The target is endoribonuclease YbeY from an unclassified Candidatus Omnitrophota bacterium.

Target sequence: MAYEIYLKQDCPRIKVSEITLKKIATKILKDLGFKRAVLSVVLVDGPEMRKLNRRYLRHAWSTDVLAFSQKKSPGHLKEMLPAQVLRRKDIDFLGDIALCLPTIRTQAKEYDHTFEEELHYCLCHGILHLMGYEDKDRVAFKKMHRKQSQILTRVKKKTL

Starting minibinder sequence: MFFFGHGEPEMGFEIFKFLLRMAESEEEKEALLESYRKLMYELYPDNPEKADEAYEELKKERQ

This is the structural model for those sequences.
């Protein structure tokens, strides 16, 4: 109830457990200290990811994760929600994450990780981007990677 | 939250349903319902009956 995590599976060849993925996202958000939050996650294939990247970032690359922060692009939220809702400080409107499942599967093999391990890593990575973490240079990348590893270790205390 | 205001109708419904549950006053609930109605007309510009159906469905969740 504290979080609304909207998830859409738009990748025909690879299926994932929505319940499991929402559960992991919930644990990540809780670990990060969010009281109430709204998050959107879409799972796509390569062609759809290239379409999203081209449409919104003006580049035609396939990638594993795209994040569309409401903090960086707040204009659309003002058009959709009442002012009294936008002024609330107890609800975080994080934004949208797109995850490219075929790319994640390829990366999992490259790193000798399970598909689920790599998927959860990419999801966490997307959430940190929505919070404003960057990976533009080596220092920022290492800080972000360290943060991701710490969060995922805490969230997955049973088994990786 | 939405891919730049052209989000999936199902996404809008679930998010507004969540926001209705979190609303702190009847005035906030009314404002949410009106904003949702406006959003549905934007998503179904050539099918106002479908927008009306979506709006009425969200109104049921107010209770």
């Amino acid at each position: 109830m504290a979080y609304e995590i909207y998830l859409k599976q738009d990748c025909p060849r690879i299926k994932v457990s929505e319940i499991t993925l929402k559960k992991i996202a919930t644990k990540i958000l809780k670990d990060l200290g969010f009281k109430r939050a709204v998050l959107s996650v879409v799972l796509v294939d390569g062609p759809e990811m290239r379409k999203l990247n081209r449409r919104y970032l003006r580049h035609a690359w396939s990638t594993d994760v795209l994040a569309f922060s409401q903090k960086k692009s707040p204009g659309h939220l003002k058009e959709m929600l009442p002012a009294q809702v936008l002024r609330r400080k107890d609800i975080d409107f994080l934004g949208d994450i797109a995850l490219c499942l075929p790319t994640i599967r390829t990366q999992a093999k490259e790193y000798d990780h399970t598909f689920e391990e790599e998927l959860h890593y990419c999801l966490c990575h997307g959430i940190l981007h929505l919070m404003g973490y960057e990976d533009k240079d080596r220092v920022a990348f290492k800080k972000m990677h360290r943060k991701q590893s710490q969060i995922l270790t805490r969230v997955k205390k049973k088994t990786l | 939250m939405f891919f730049f205001g052209h989000g999936e109708p199902e996404m809008g419904f679930e998010i507004f349903k969540f926001l209705l549950r979190m609303a702190e006053s009847e005035e906030e609930k009314e404002a949410l319902l009106e904003s949702y109605r406006k959003l549905m007309y934007e998503l179904y510009p050539d099918n106002p009956e479908k927008a009306d159906e979506a709006y009425e469905e969200l109104k049921k969740e107010r209770q």

All structures and outcomes here are model predictions, and none comes from an experiment.

## Variant 1

Relative to the starting design, the first reference, p.Met1Lys/p.Glu8Tyr/p.Glu10Phe/p.Ser35Trp is predicted to strongly disfavor complex formation. No reliable binding mode emerges. Possible causes are the loss of binder Glu8's salt bridge to target Lys8, and a bulky tryptophan where binder Ser35 meets target Pro82.

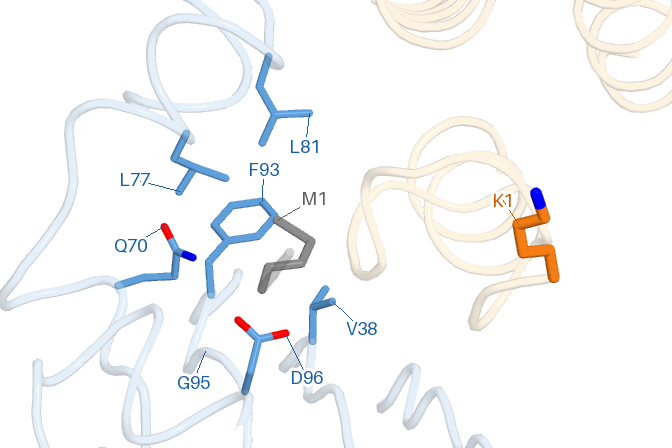
The p.Met1Lys site laid onto the reference pose, with the old side chain gray, the new one orange, and target residues, including Gln70 and Asp96, blue. The close-ups each come from a single predicted structure, whose polar contacts are dashed; the discussion ignores those that don't recur across predictions.

## Variant 2

With p.Glu8Asp/p.Met11Tyr/p.Glu14Ser/p.Met22Ile, the design is predicted to bind better and becomes the reference. In the binder's first helix, Ser14 replaces a like-charge pairing with target Glu4 by a hydrogen bond, plausibly relieving repulsion. Binder Asp8 keeps the salt bridge to target Lys8 and adds a hydrogen bond to target Tyr6. Binder Tyr11 adds contact with target Ser40, while binder Ile22 keeps target Ile91 but gives up Arg36.

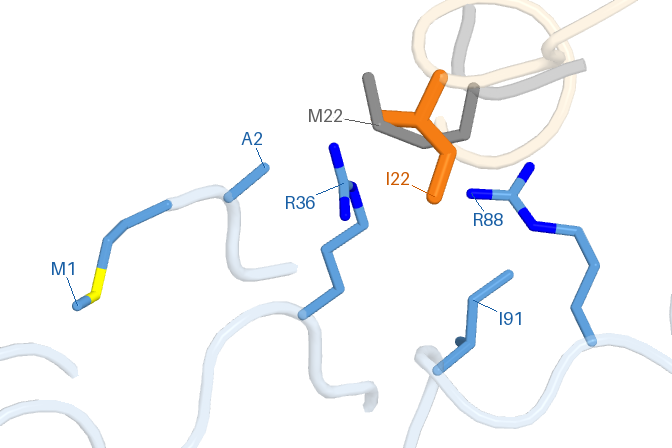
The p.Met22Ile site with target Arg36, Arg88 and Ile91.

## Variant 3

The predicted effect of p.Phe2Leu/p.Leu19Ile/p.Glu27Gln/p.Ala31Ser on binding is strongly negative. Binder position 2 loses target Tyr56, and position 19 loses target Phe93. Binder Ile22 also loses its backbone hydrogen bond to target Arg88, suggesting that the first helix sits differently. A new hydrogen bond from binder Ser31 to target Gln84 does not compensate.

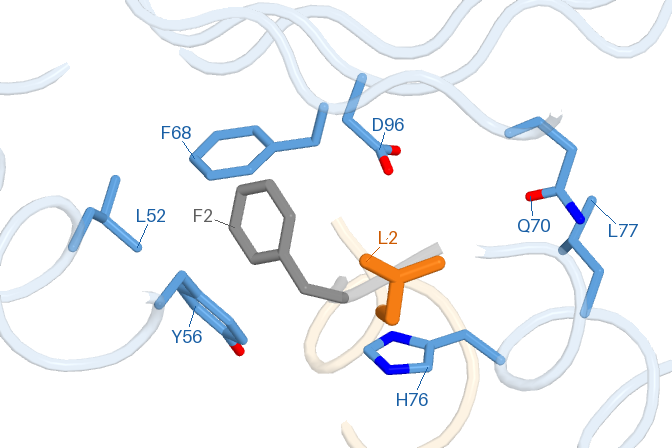
The p.Phe2Leu site with target Tyr56, Phe68 and Asp96.

## Variant 4

Here is what p.Phe2Trp/p.Ser14Tyr/p.Leu32Tyr/p.Leu39Ile does: it sharply lowers predicted affinity. The binder cannot be placed with confidence. Tyrosine may be too large where binder Ser14 bonds to target Glu4, or where binder Leu32 rests against target Pro82 and Val85.

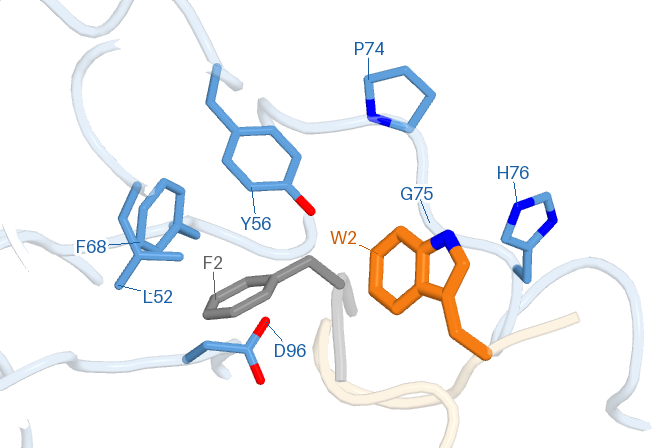
The p.Phe2Trp site laid onto the reference pose, with target Leu52, Tyr56 and Phe68.

## Variant 5

Think of p.Ser14Ala/p.Ala31Arg as a predicted downgrade to binding. Binder Ala14 contacts target Tyr6 but has no hydroxyl to offer target Glu4. In the binder's second helix, Arg31 gives up alanine's contact with target Pro82 and only grazes Gln84. Either loss could matter, as could the broken salt bridge between binder Asp8 and target Lys8.

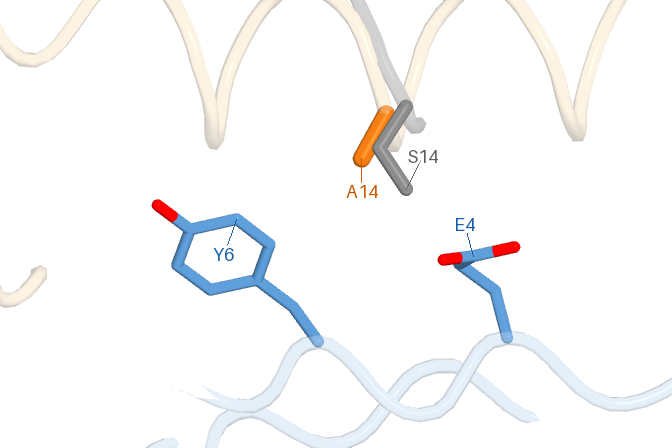
The p.Ser14Ala site with target Glu4 and Tyr6.

## Variant 6

When introduced into this binder, p.Phe2Ser/p.Gly5Asn has essentially no predicted effect on binding, and the reference stays. Binder position 2 loses its contact with target Tyr56 and its backbone hydrogen bond to target Asp96, while position 5 remains peripheral. These contacts of the binder's N-terminal loop appear dispensable, at least in this pairing.

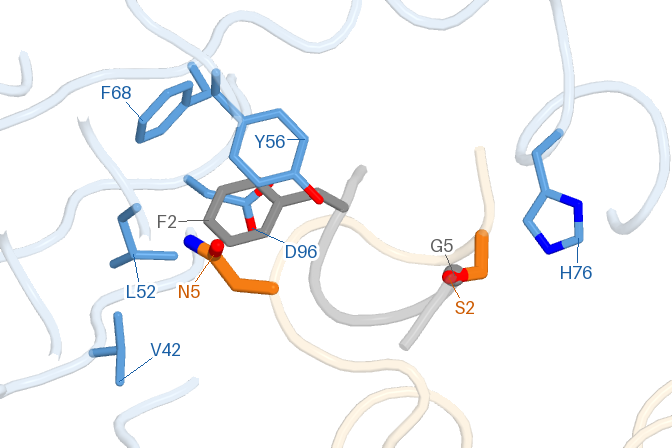
The p.Phe2Ser/p.Gly5Asn sites with target Tyr56, His76 and Asp96, the old binder laid onto the new pose.

## Variant 7

Relative to the reference, p.Phe2Tyr/p.Tyr11His/p.Glu28Asp/p.Ala31Glu is predicted to disfavor complex formation. Binder Tyr2 gains a hydrogen bond to target Glu48, and binder His11 keeps tyrosine's partners. Binder Asp28, however, loses target Val85 and the salt bridge to target Arg88, perhaps because it is one methylene shorter than glutamate. Hydrophobic contacts from binder Ile15, Leu19 and Leu32 also lapse.

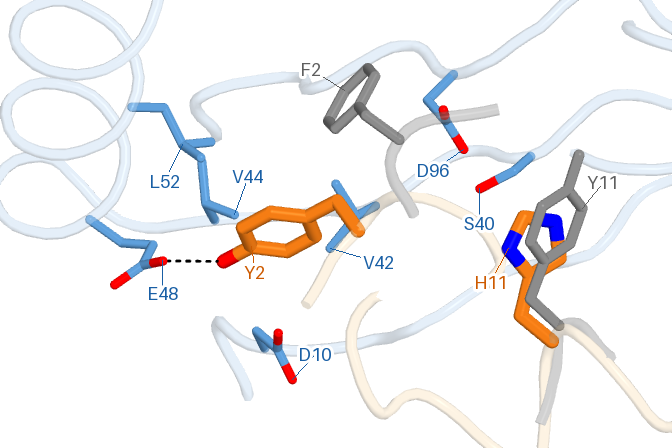
The p.Phe2Tyr/p.Tyr11His sites with target Ser40, Val42 and Glu48, the old binder laid onto the new pose.

## Variant 8

With p.Phe4Trp/p.Gly12Ala/p.Ile15Leu/p.Glu24Arg, the design is expected to bind better and becomes the reference. Binder position 4 moves from target Met80 to Val42, binder Ala12 brushes target Met80, and binder Leu15 keeps target Val38. Alanine and leucine favor helices more than the residues they replace, which may help. Binder Arg24 trades a salt bridge with target Arg88 for a like-charge approach, so the contacts do not readily explain the gain.

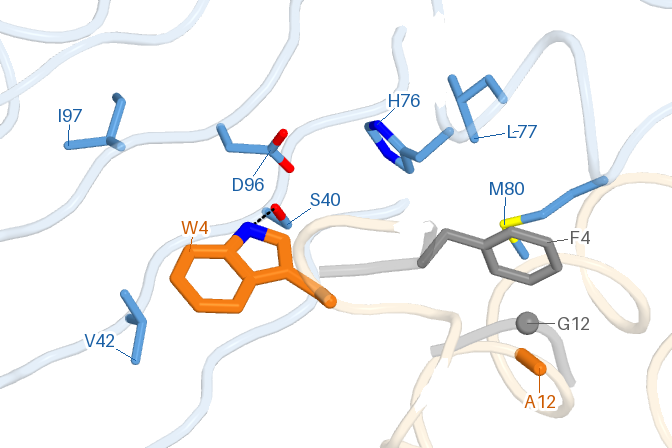
The p.Phe4Trp/p.Gly12Ala sites with target Val42, His76 and Met80.

## Variant 9

The computed effect of p.Gly5Pro/p.Asp8Leu/p.Phe18Leu/p.Glu27Leu on binding is strongly negative. Binder Leu8 cannot make aspartate's polar bonds to target Tyr6 and Lys8. Binder Leu18 retains target Ala2 and Glu4 but loses Tyr3 and Val38. Both substitutions plausibly loosen the hold on the target's strands.

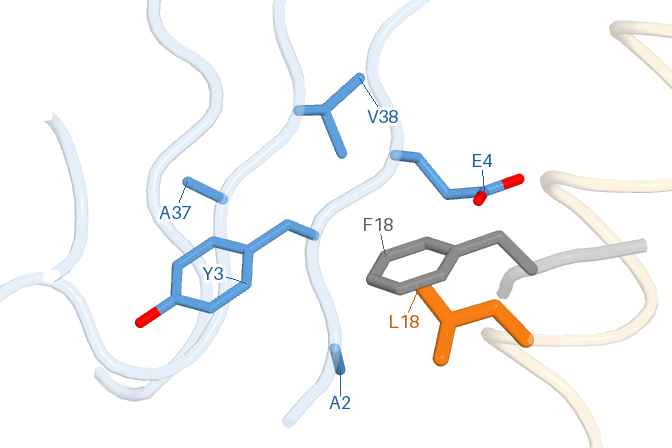
The p.Phe18Leu site with target Ala2, Tyr3, Glu4 and Val38.

## Variant 10

Here is what p.Tyr11Phe/p.Ser14Glu/p.Leu15Ile/p.Ile22Met does: it lowers modelled affinity. Lacking a hydroxyl, binder Phe11 loses the hydrogen bond to target His76, and contact with target Met80 goes too. The other substitutions restore starting residues, with binder Glu14 again placing a presumably unfavorable negative charge beside target Glu4.

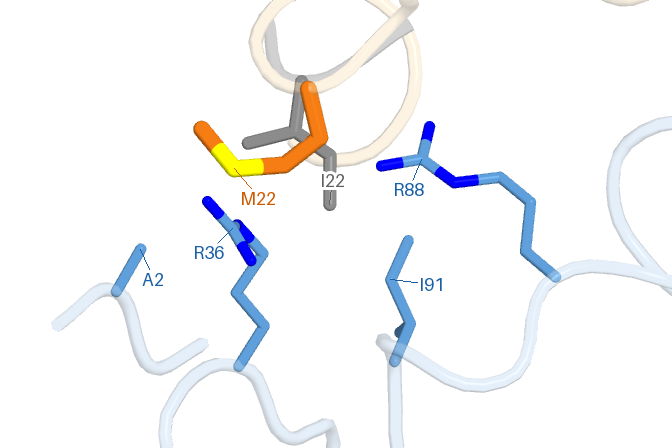
The p.Ile22Met site with target Ala2, Arg88 and Ile91.

## Variant 11

Think of p.Ser14Asn/p.Phe16Asp/p.Ile22Gln/p.Arg24Glu as an expected downgrade to binding. Binder Gln22 gains a hydrogen bond to target Arg36, and binder Glu24 regains the salt bridge to target Arg88. These gains seem outweighed by the loss of binder Ser14's bond to target Glu4 and of hydrophobic packing from binder Phe16 and Ile22 onto target Met80, Leu81 and Ile91.

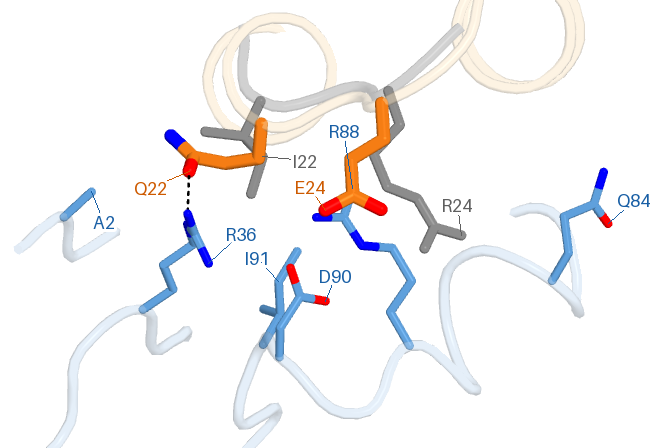
The p.Ile22Gln/p.Arg24Glu sites with target Arg36, Arg88, Asp90 and Ile91.

## Variant 12

When introduced into this binder, p.Met1Ile/p.Phe3Glu/p.Ala12Val/p.Glu28Gln impairs predicted binding. Binder Glu3 abandons phenylalanine's contacts with target Tyr56, Phe68 and Asp96, although binder Ile1 takes over the aromatic partners and binder Val12 meets target Met80. Binder Gln28 reduces the salt bridge with target Arg88 to a hydrogen bond. The missing ring or the missing charge could be responsible.

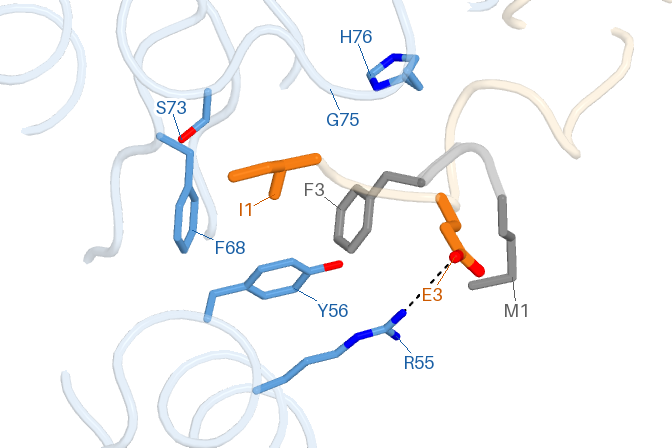
The p.Met1Ile/p.Phe3Glu sites with target Arg55, Tyr56 and Phe68, the old binder laid onto the new pose.

## Variant 13

Relative to the reference, p.Met1Leu/p.Ser14Glu/p.Leu15Glu/p.Phe18Arg is computed to strongly disfavor complex formation. The resulting complex is too uncertain to interpret. In the reference, binder Leu15 and Phe18 both cover target Val38, where charged side chains would probably be costly to bury.

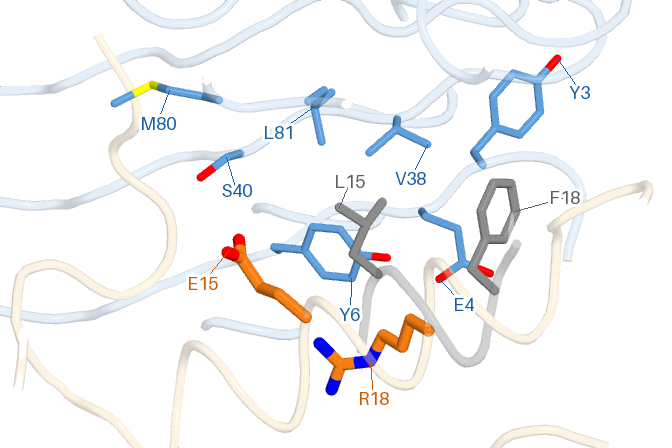
The p.Leu15Glu/p.Phe18Arg sites with target Glu4, Tyr6 and Val38.

## Variant 14

With p.Met1Gln/p.His6Ser, the design is predicted to be a better binder and becomes the reference. Neither old residue has a lasting target contact. Binder Gln1 now lies against target His76, as does binder Trp4, while binder Ser6 stays unengaged. The loop may settle better around the histidine, but neither substitution can be credited alone.

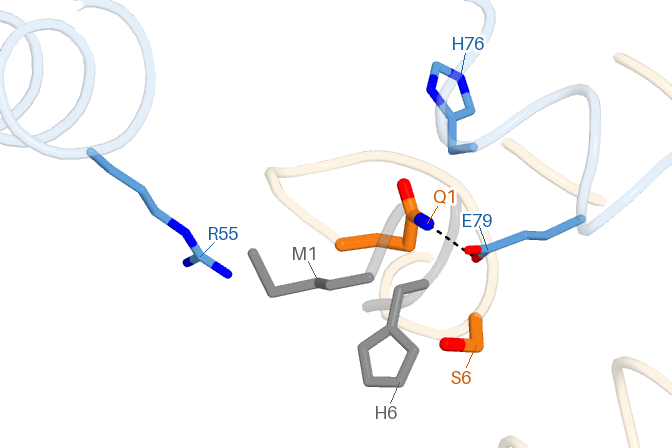
The p.Met1Gln/p.His6Ser sites with target Arg55, His76 and Glu79.

## Variant 15

The modelled effect of p.Leu15Gly/p.Leu32Phe on binding is strongly negative. The binder finds no dependable placement. Glycine removes the side chain that covers target Val38 and may destabilize the binder's first helix, while phenylalanine may crowd target Pro82 and Val85.

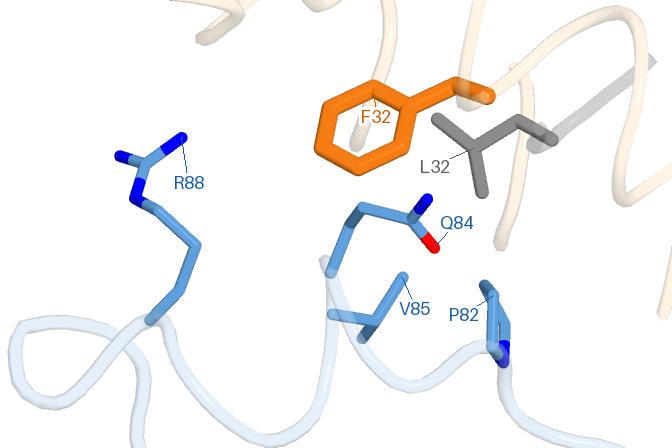
The p.Leu32Phe site with target Pro82 and Val85.

## Variant 16

Here is what p.Glu28Asp/p.Ser35Pro does: it greatly lowers expected affinity. Binder Asp28 again loses target Val85 and Arg88. Binder Pro35 still meets target Pro82, but proline lacks a backbone amide hydrogen and may distort the second helix. Binder Trp4 and Tyr11 also lose target His76.

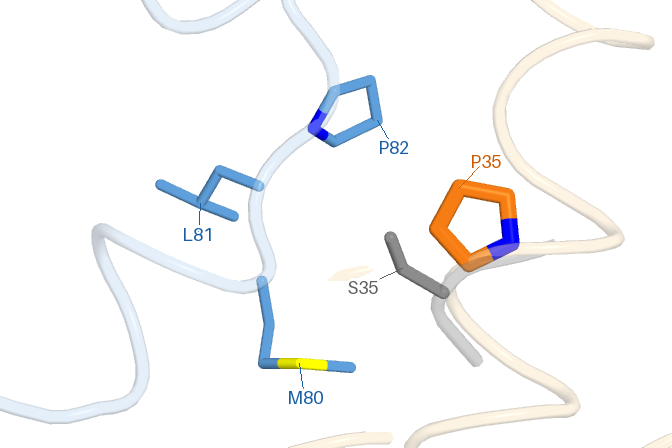
The p.Ser35Pro site with target Met80, Leu81 and Pro82.

## Variant 17

Think of p.Asp8Thr/p.Arg24Tyr as a large predicted downgrade to binding. Binder Thr8 loses the bonds to target Tyr6 and Lys8, and contacts with target His76 fall away. Binder Arg24 forms a salt bridge to target Asp90 in this reference, which tyrosine replaces with packing and a hydrogen bond. Either lost charge pair could contribute.

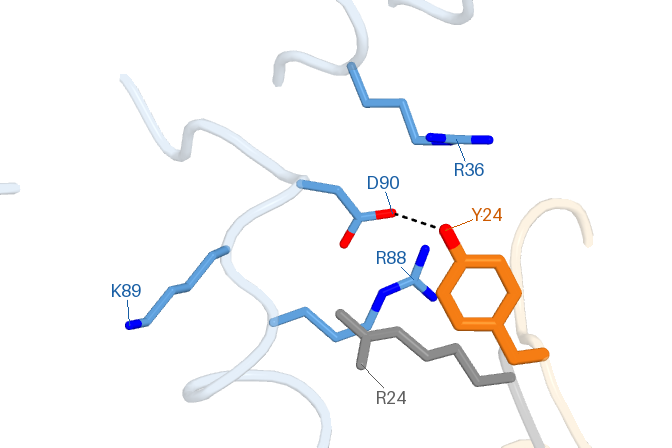
The p.Arg24Tyr site with target Arg88 and Asp90.

## The resulting design

The overall best is variant 14, which also carries the substitutions of variants 2 and 8. It is predicted to bind far better than the starting design, and its interface is modelled with confidence.

Final sequence: QFFWGSGDPEYAFSLFKFLLRIARSEEEKEALLESYRKLMYELYPDNPEKADEAYEELKKERQ

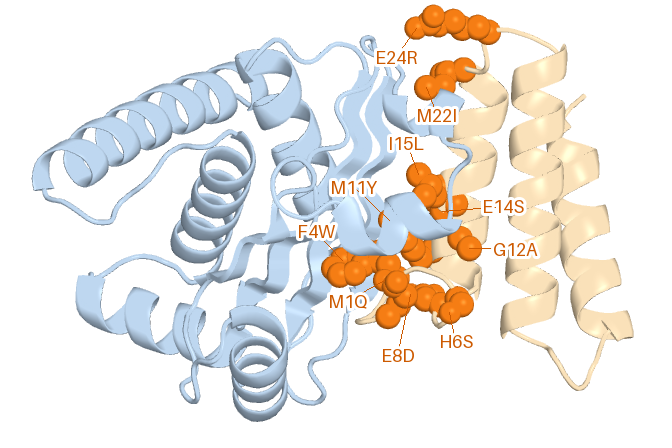
The final complex, with the target pale blue, the binder pale orange, and side chains that differ from the start as orange spheres.

## What the predictions favor

Every variant combines substitutions, so preferences at single positions are inferences.

The predictions favor a hydrophobic face on the binder's first helix. Binder Leu15 and Phe18 cover target Val38, while binder Phe16, Leu19 and Ile22 span target Met80, Leu81, Val85, Ile91 and Phe93. On the second helix, they favor leucine at binder position 32 and small residues at 31 and 35, all against target Pro82.

Around this core, they favor closely matched polar groups: binder Asp8 for target Tyr6 and Lys8, binder Tyr11 for target His76, a small hydroxyl at binder position 14 for target Glu4, and glutamate's length and charge at binder position 28 for target Arg88. The binder's N-terminal loop is more adaptable, especially at position 2, though the best design has aromatic residues at 2 through 4.

The predictions argue against charging or shrinking the hydrophobic face, removing the acid at binder position 8, placing an acid at 14, shortening or neutralizing Glu28, and adding aromatic bulk or proline to the second helix where it faces target Pro82.